How does a binder grip a surface where oily methionines and aromatic tyrosines lie among charged lysines? It must bury the nonpolar groups without stripping water from polar ones that find no new partner. That is the problem at this site, formed by helices and a loop of peptidyl-tRNA hydrolase from unclassified Klosneuvirinae.

Target sequence: MEKPIVQYLIVNSDLNMGKGKIASQIGHCVNEITERIIISAYESKKPPEYYSTYMKWKMHGSAKIVLKASGEKLQELMKLDHCIPVYDAGKTQIEAGSLTCIGFYPSSEIGVLLKDLKLL

Starting minibinder, 91 residues: GYKEKVERIAERLGDSYEGKFALLLYMQEYAKRYSKLPTREVADIFVEVYEEVVEKNLSFLEIVEKVAERLGFSEKQVEEMLEFVERQLRQ

In silico complex, binder last:
Amino acid sequence: MEKPIVQYLIVNSDLNMGKGKIASQIGHCVNEITERIIISAYESKKPPEYYSTYMKWKMHGSAKIVLKASGEKLQELMKLDHCIPVYDAGKTQIEAGSLTCIGFYPSSEIGVLLKDLKLL
Amino acid sequence: GYKEKVERIAERLGDSYEGKFALLLYMQEYAKRYSKLPTREVADIFVEVYEEVVEKNLSFLEIVEKVAERLGFSEKQVEEMLEFVERQLRQ
């Protein structure tokens, strides 16, 4: 059996967000990632490797792992490829423009770089 | 008999790898609901077919035939699966 493909999402633990806000920010991140992957497929003659990884991930049940880390750590991780940040619009609980979470495209490889982070 | 259904589905989805992947996902949903295989085994079958589609650029008909072979479906079961796919496409 090949290494499992997982979508990792990391919440900014420095922010005081309630459960509902966190859930909505994670949903936004997943939606943004999905949209980018789908759009990129329309722009190419052959599926890019990350599209193939995405499809296999979907076929195996779309496993996700949600972690937490400091805002500083999120800024560092954002430098990695296939990472999508989410910034809050400032409607509730936290300051407008705050980095609320980041998410990665589904991957079998990125987990090694995240192994020291805590589950949400 | 199911070649005409495959042709209609292919026409609706378009001759592209996105259309072929959409067909695979709809067929996987059918198999999860109606085959007697465990969900994990169904997933493994569909990943293997997906890999072959990408590697060999399988036609829509070849995809359906490969899926049918791997699931052990009769011609009647394939027709039922394709009717399910057509219903999903109308939504």

All structures and binding outcomes here are computed, not measured. Edits are always to the binder, whose second and third helices face the target.

## Trial 1

Problem: Do tryptophan in place of Ala43 and glutamate in place of Asp44 enhance affinity over the starting design?

Solution: No, predicted affinity is comparable, so the start remains the running best. On helix 3, tryptophan keeps alanine's contact with target His60 and adds Gly61, while glutamate loses aspartate's hydrogen bond to His60. Gain and loss may cancel.

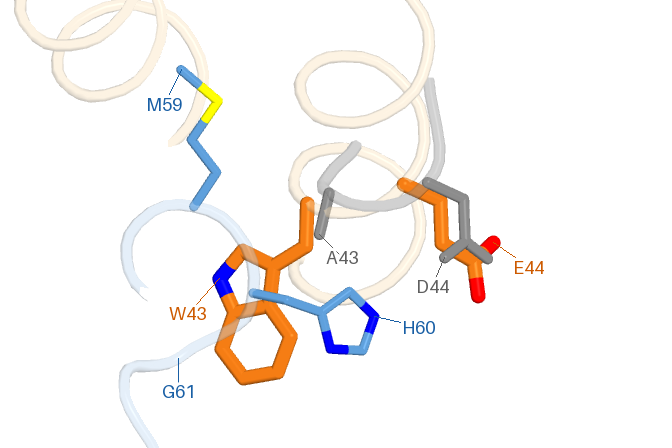
Tryptophan and glutamate (orange) in place of Ala43 and Asp44 (gray), with target Met59, His60 and Gly61 (blue). Each close-up shows one of several predicted models, with close polar atoms joined by dashes; the text follows the consensus of the predictions, so the two can differ.

## Trial 2

Problem: With aspartate in place of Leu25, is binding increased, decreased or unchanged?

Solution: Greatly decreased, as modelled. This helix 2 leucine lies against target Met55 and Met59, and the variant has no reliable placement. Burying a charge between methionines is probably costly.

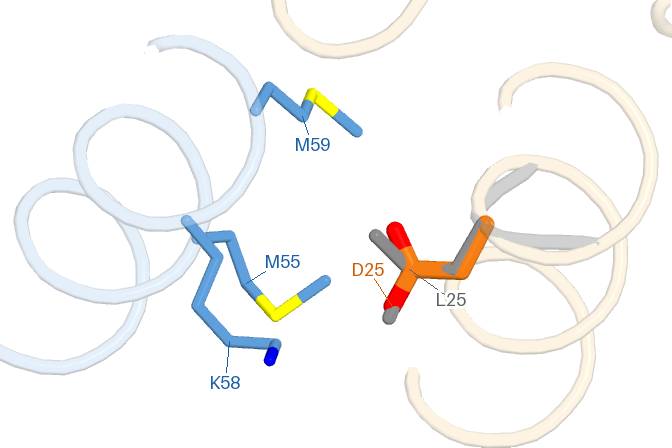
Aspartate in place of Leu25, overlaid on the earlier pose, with target Met55, Lys58 and Met59.

## Trial 3

Problem: Any binding benefit from methionine in place of Phe21 and tryptophan in place of Glu51?

Solution: None; they are a large predicted liability. Phe21 touches target Pro47, Tyr51 and Met55, and Glu51 forms a salt bridge with target Lys56, which tryptophan cannot do. The variant's position is uncertain, and neither edit can be blamed alone.

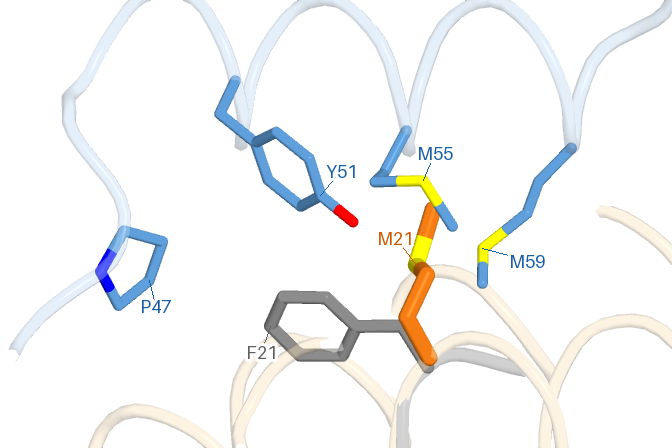
Methionine in place of Phe21, overlaid on the earlier pose, with target Pro47, Tyr51 and Met55.

## Trial 4

Problem: Does phenylalanine in place of Tyr50 leave the target bound more firmly?

Solution: Yes, more firmly by prediction, and the edit is carried forward. Removing the hydroxyl costs a hydrogen bond to target Ser52, but the ring still meets Ser52, Met55 and Met59 and now reaches Lys56. Packing apparently outweighs the lost bond.

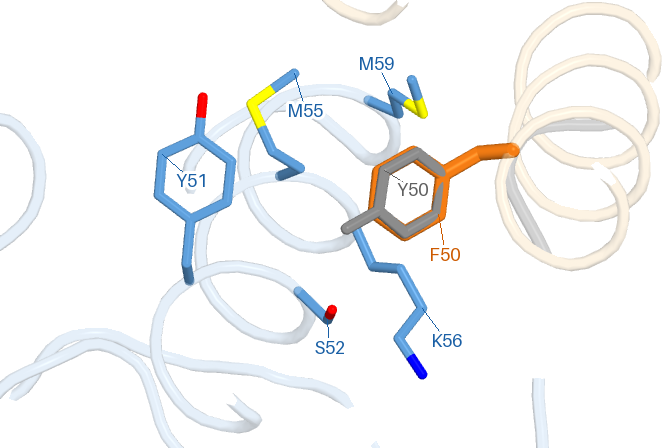
Phenylalanine in place of Tyr50, with target Ser52, Met55, Lys56 and Met59.

## Trial 5

Problem: Would you estimate that isoleucine in place of Ala43 strengthens, weakens or preserves binding?

Solution: Weakens, by this prediction. Alanine rests against target His60, and the variant finds no convincing fit. Isoleucine branches close to the backbone, which may suit this helical position poorly.

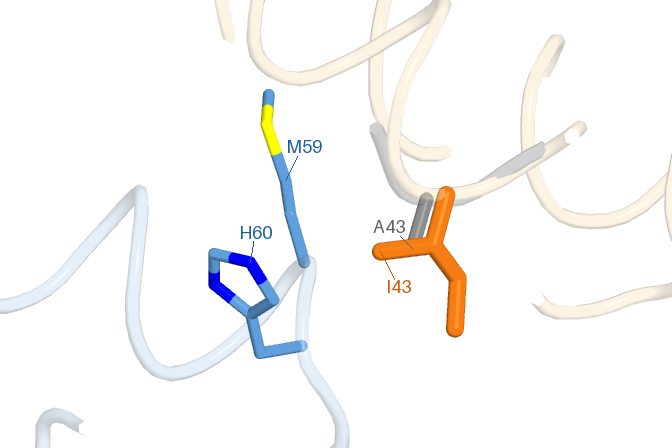
Isoleucine in place of Ala43, with target Met59 and His60.

## Trial 6

Problem: Do glycine in place of Phe21 and phenylalanine in place of Val47 enhance affinity over the running best?

Solution: Yes, predicted affinity is greatly enhanced, and both are kept. Glycine gives up the ring's packing, only grazing target Tyr51 and Met55. Phe47 keeps valine's contacts with target Lys56 and Met59 but leaves His60.

Elsewhere, binder Ser16 gains target Tyr42 and binder Glu18 gains Ile38 and Ala41, while binder Tyr17 and Phe50 lose contacts. Removing bulk from one helix and adding it to the other may reseat the binder, though neither edit earns the credit alone.

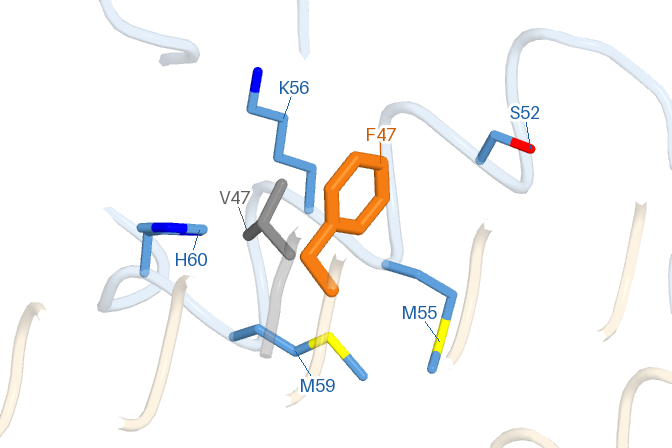
Phenylalanine in place of Val47, with target Lys56, Met59 and His60.

## Trial 7

Problem: With glutamine in place of Asp44 and lysine in place of Val54, is binding increased, decreased or unchanged?

Solution: Sharply decreased, as computed. Asp44 hydrogen-bonds to target His60, and Val54 touches target Pro47. No dependable complex emerges, perhaps because helix 3 is disturbed at both ends of its contact strip.

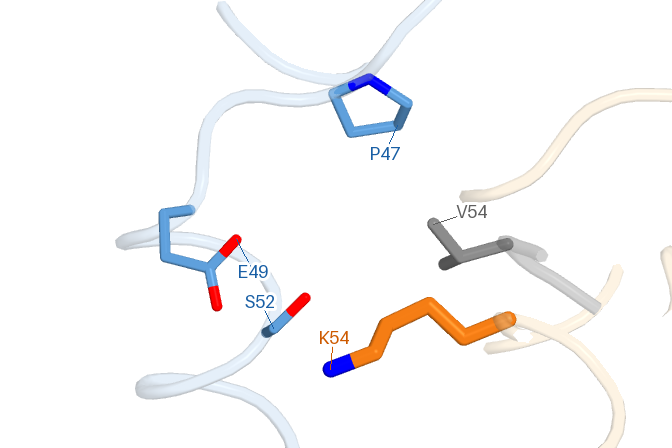
Lysine in place of Val54, with target Pro47, Glu49 and Ser52.

## Trial 8

Problem: Any benefit from glycine in place of Tyr17 and isoleucine in place of Phe47?

Solution: None; predicted binding is far weaker. Tyr17 covers target Pro47, and Phe47 covers target Lys56 and Met59. The variant cannot be placed reliably, plausibly because losing both rings removes too much contact surface.

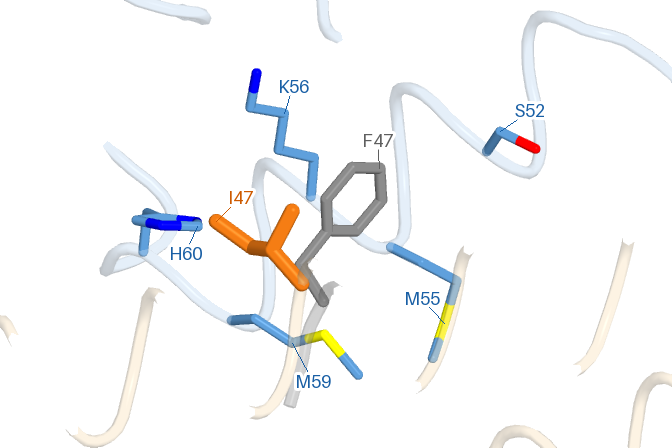
Isoleucine in place of Phe47, overlaid on the earlier pose, with target Lys56 and Met59.

## Trial 9

Problem: Is the target held more firmly with isoleucine in place of Glu18 and leucine in place of Phe47?

Solution: No, far less firmly, as modelled. Position 18 trades target Ile38 for Tyr51, and position 47 trades target Met59 for His60. Binder Tyr17 gains contacts while Ser16 loses one. Leaving Met59 may matter, but the effects are entangled.

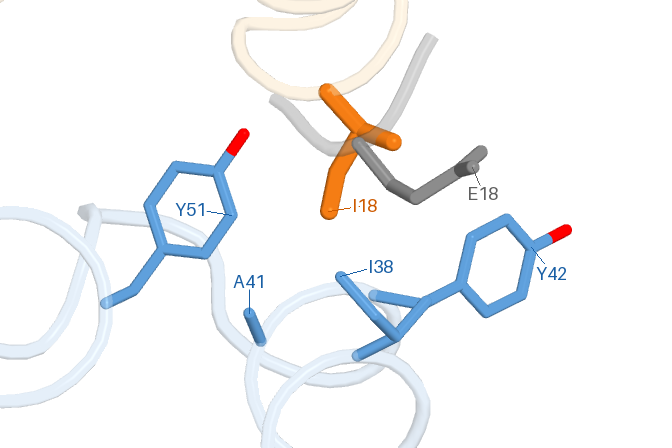
Isoleucine in place of Glu18, with target Ile38, Ala41, Tyr42 and Tyr51.

## Trial 10

Problem: Does tyrosine in place of Phe47 strengthen, weaken or preserve binding?

Solution: Preserves it, by this prediction, and phenylalanine stays. Both rings lie against target Lys56 and Met59, suggesting that the ring does the work and the hydroxyl is tolerated.

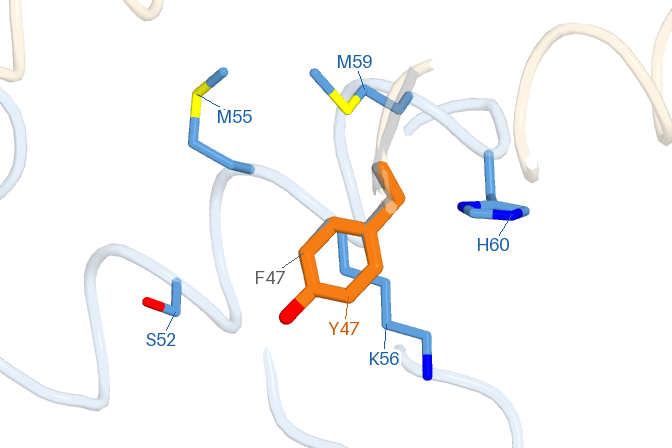
Tyrosine in place of Phe47, with target Lys56 and Met59.

## Trial 11

Problem: Do glutamine in place of Leu25 and histidine in place of Phe47 enhance affinity?

Solution: No, predicted affinity is greatly diminished. Glutamine keeps target Met55 but loses Lys58 and Met59, while histidine shifts from target Met59 to His60. These more polar side chains probably make a poor wrapping for methionine.

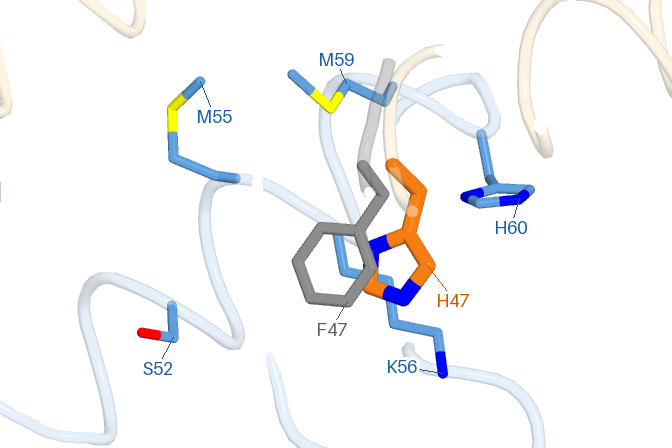
Histidine in place of Phe47, with target Lys56, Met59 and His60.

## Trial 12

Problem: With valine in place of Glu18 and tyrosine in place of Phe50, is binding increased, decreased or unchanged?

Solution: Increased, as predicted, and both edits are carried forward. Valine keeps target Ala41 and Tyr42 but loses Ile38, and tyrosine restores the hydrogen bond to target Ser52. Binder Ser16 leaves target Tyr42, while binder Tyr17 regains target Lys46 and hydrogen-bonds to the Ala41 backbone. Phenylalanine beat tyrosine earlier, so either valine drives the gain or the changed surroundings alter that preference.

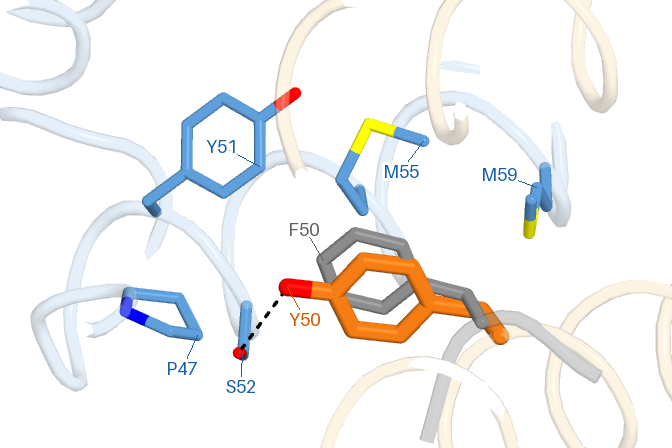
Tyrosine in place of Phe50, with target Tyr51, Ser52 and Met55.

## Trial 13

Problem: Any benefit from methionine in place of Gln28 and tryptophan in place of Phe46?

Solution: None; the pair is a severe predicted liability. Both positions still touch target Met59, but glutamine's hydrogen bond to its backbone disappears. That loss, tryptophan's bulk or both could be responsible.

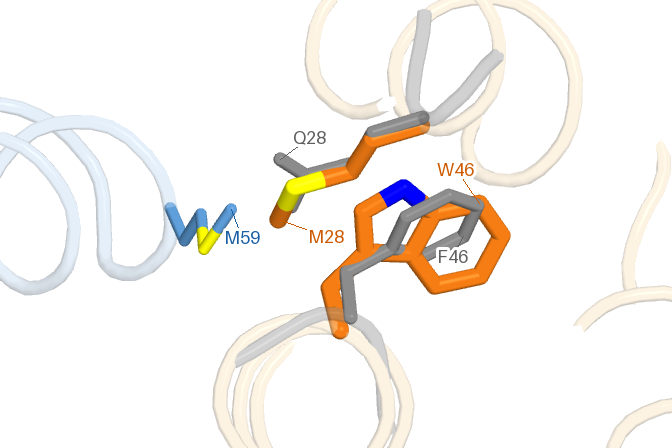
Methionine and tryptophan in place of Gln28 and Phe46, with target Met59.

## Trial 14

Problem: Does arginine in place of Gly21 leave the target bound more firmly?

Solution: No, far less firmly by prediction. Where glycine makes little contact, arginine reaches target Ile38 and Met55 and hydrogen-bonds to Tyr54. However, binder Tyr17 loses target Ala41 and Lys46, suggesting that the long side chain displaces more valuable contacts.

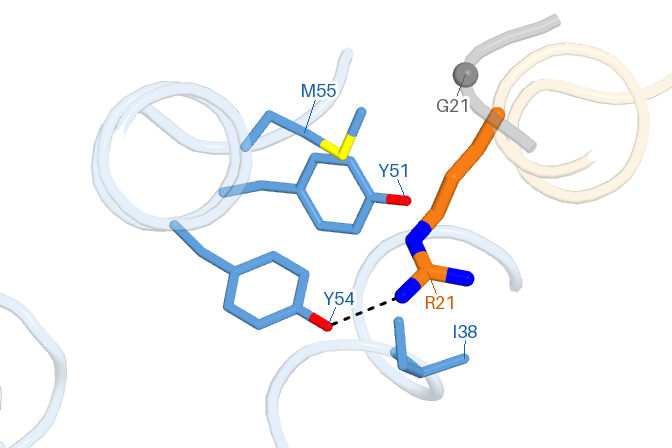
Arginine in place of Gly21, with target Ile38, Tyr54 and Met55.

## Trial 15

Problem: What is your estimate: does proline in place of Tyr17 strengthen, weaken or preserve binding?

Solution: Weakens, by the computed estimate. Proline keeps only target Pro47, losing Lys46, Tyr51 and the hydrogen bond to Ala41. Binder Val54 also leaves Pro47. The small ring presumably lacks tyrosine's reach.

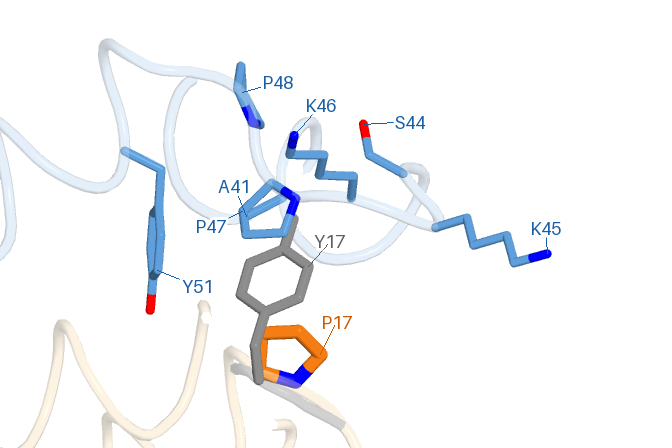
Proline in place of Tyr17, with target Ala41, Lys46, Pro47 and Tyr51.

## Trial 16

Problem: Do isoleucine in place of Val18 and arginine in place of Leu24 enhance affinity?

Solution: No, predicted affinity is much diminished. Val18 meets target Ala41 and Tyr42, and Leu24 meets target Met59; the variant's contacts are uncertain. A charge beside methionine seems the harsher change, but isoleucine is not cleared.

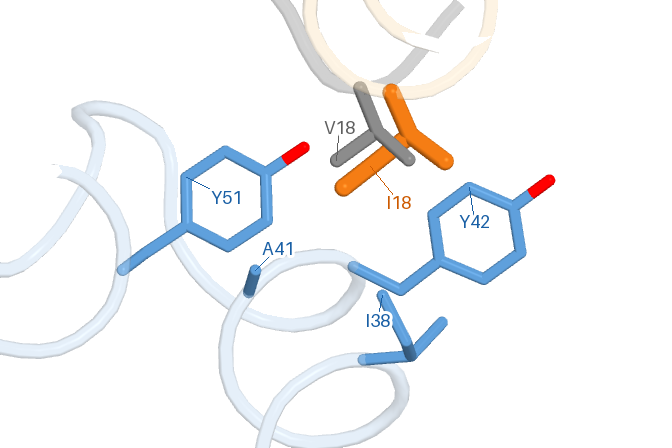
Isoleucine in place of Val18, with target Ala41 and Tyr42.

## Trial 17

Problem: With glycine in place of Ala43, is binding increased, decreased or unchanged?

Solution: Essentially unchanged, as modelled, so alanine stays. Without the methyl group, the position only brushes target His60 and Met59. Binder Asp44 gains a backbone hydrogen bond to His60, which may compensate.

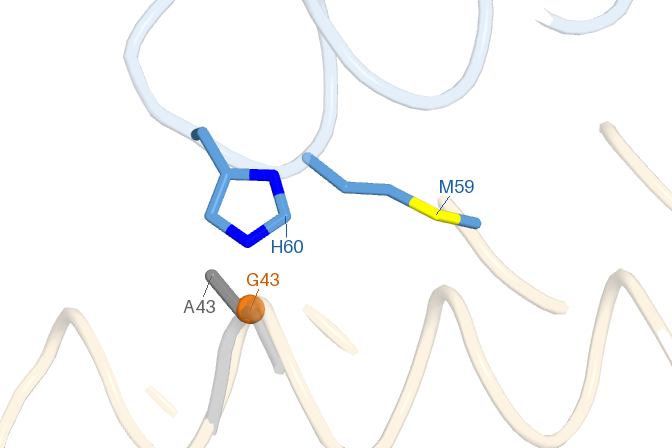
Glycine in place of Ala43, with target Met59 and His60.

## Trial 18

Problem: Any benefit from leucine in place of Ala43?

Solution: None; it is a large predicted liability. Leucine still touches target His60, but binder Phe46 and Phe47 lose target Met59, and binder Leu25 loses Lys58. New contacts from binder Phe47 and Tyr50 apparently cannot compensate. Size alone is no explanation, since tryptophan was tolerated here in an earlier paired edit.

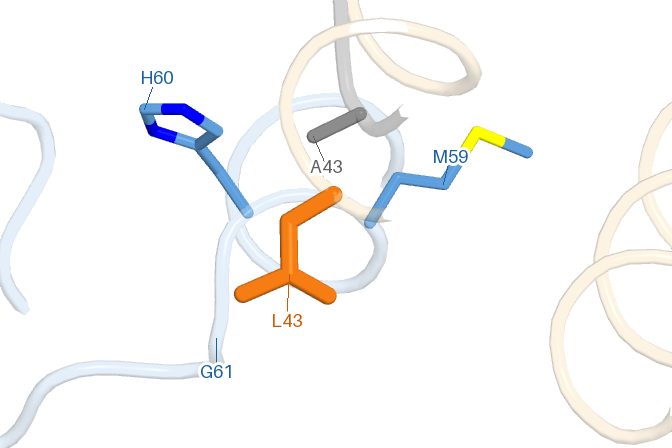
Leucine in place of Ala43, with target Met59, His60 and Gly61.

## What the target wants

The overall best design comes from trial 12, with a confidently modelled interface and far better predicted binding than the start. It carries valine in place of Glu18, glycine in place of Phe21 and phenylalanine in place of Val47.

Final sequence: GYKEKVERIAERLGDSYVGKGALLLYMQEYAKRYSKLPTREVADIFFEVYEEVVEKNLSFLEIVEKVAERLGFSEKQVEEMLEFVERQLRQ

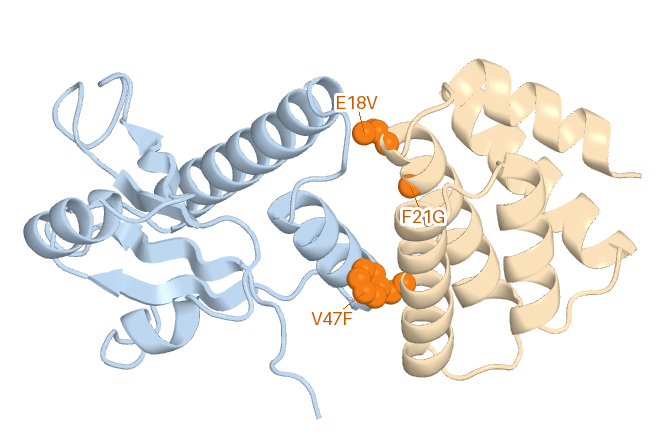
The final complex, with the target pale blue, the binder pale orange and side chains that differ from the start as orange spheres.

The predictions favor a nonpolar collar around target Met59, made of binder Leu24, Leu25, Phe46 and phenylalanine or tyrosine at 47. Around it, binder Gln28, Asp44 and Tyr50 hydrogen-bond to the target's Met59 backbone, His60 and Ser52, respectively, although phenylalanine also serves at 50. Toward the loop, they favor binder Tyr17 spanning target Ala41 and Pro47, supported by binder Val18 and Val54. Glycine suits position 21 when paired with Phe47, and alanine or glycine suits 43.

They disfavor aspartate at 25, arginine at 21, proline at 17, and leucine or isoleucine at 43. Paired edits also caution against charged or strongly polar replacements in the collar, and a new contact appears worth little if it dislodges those already there.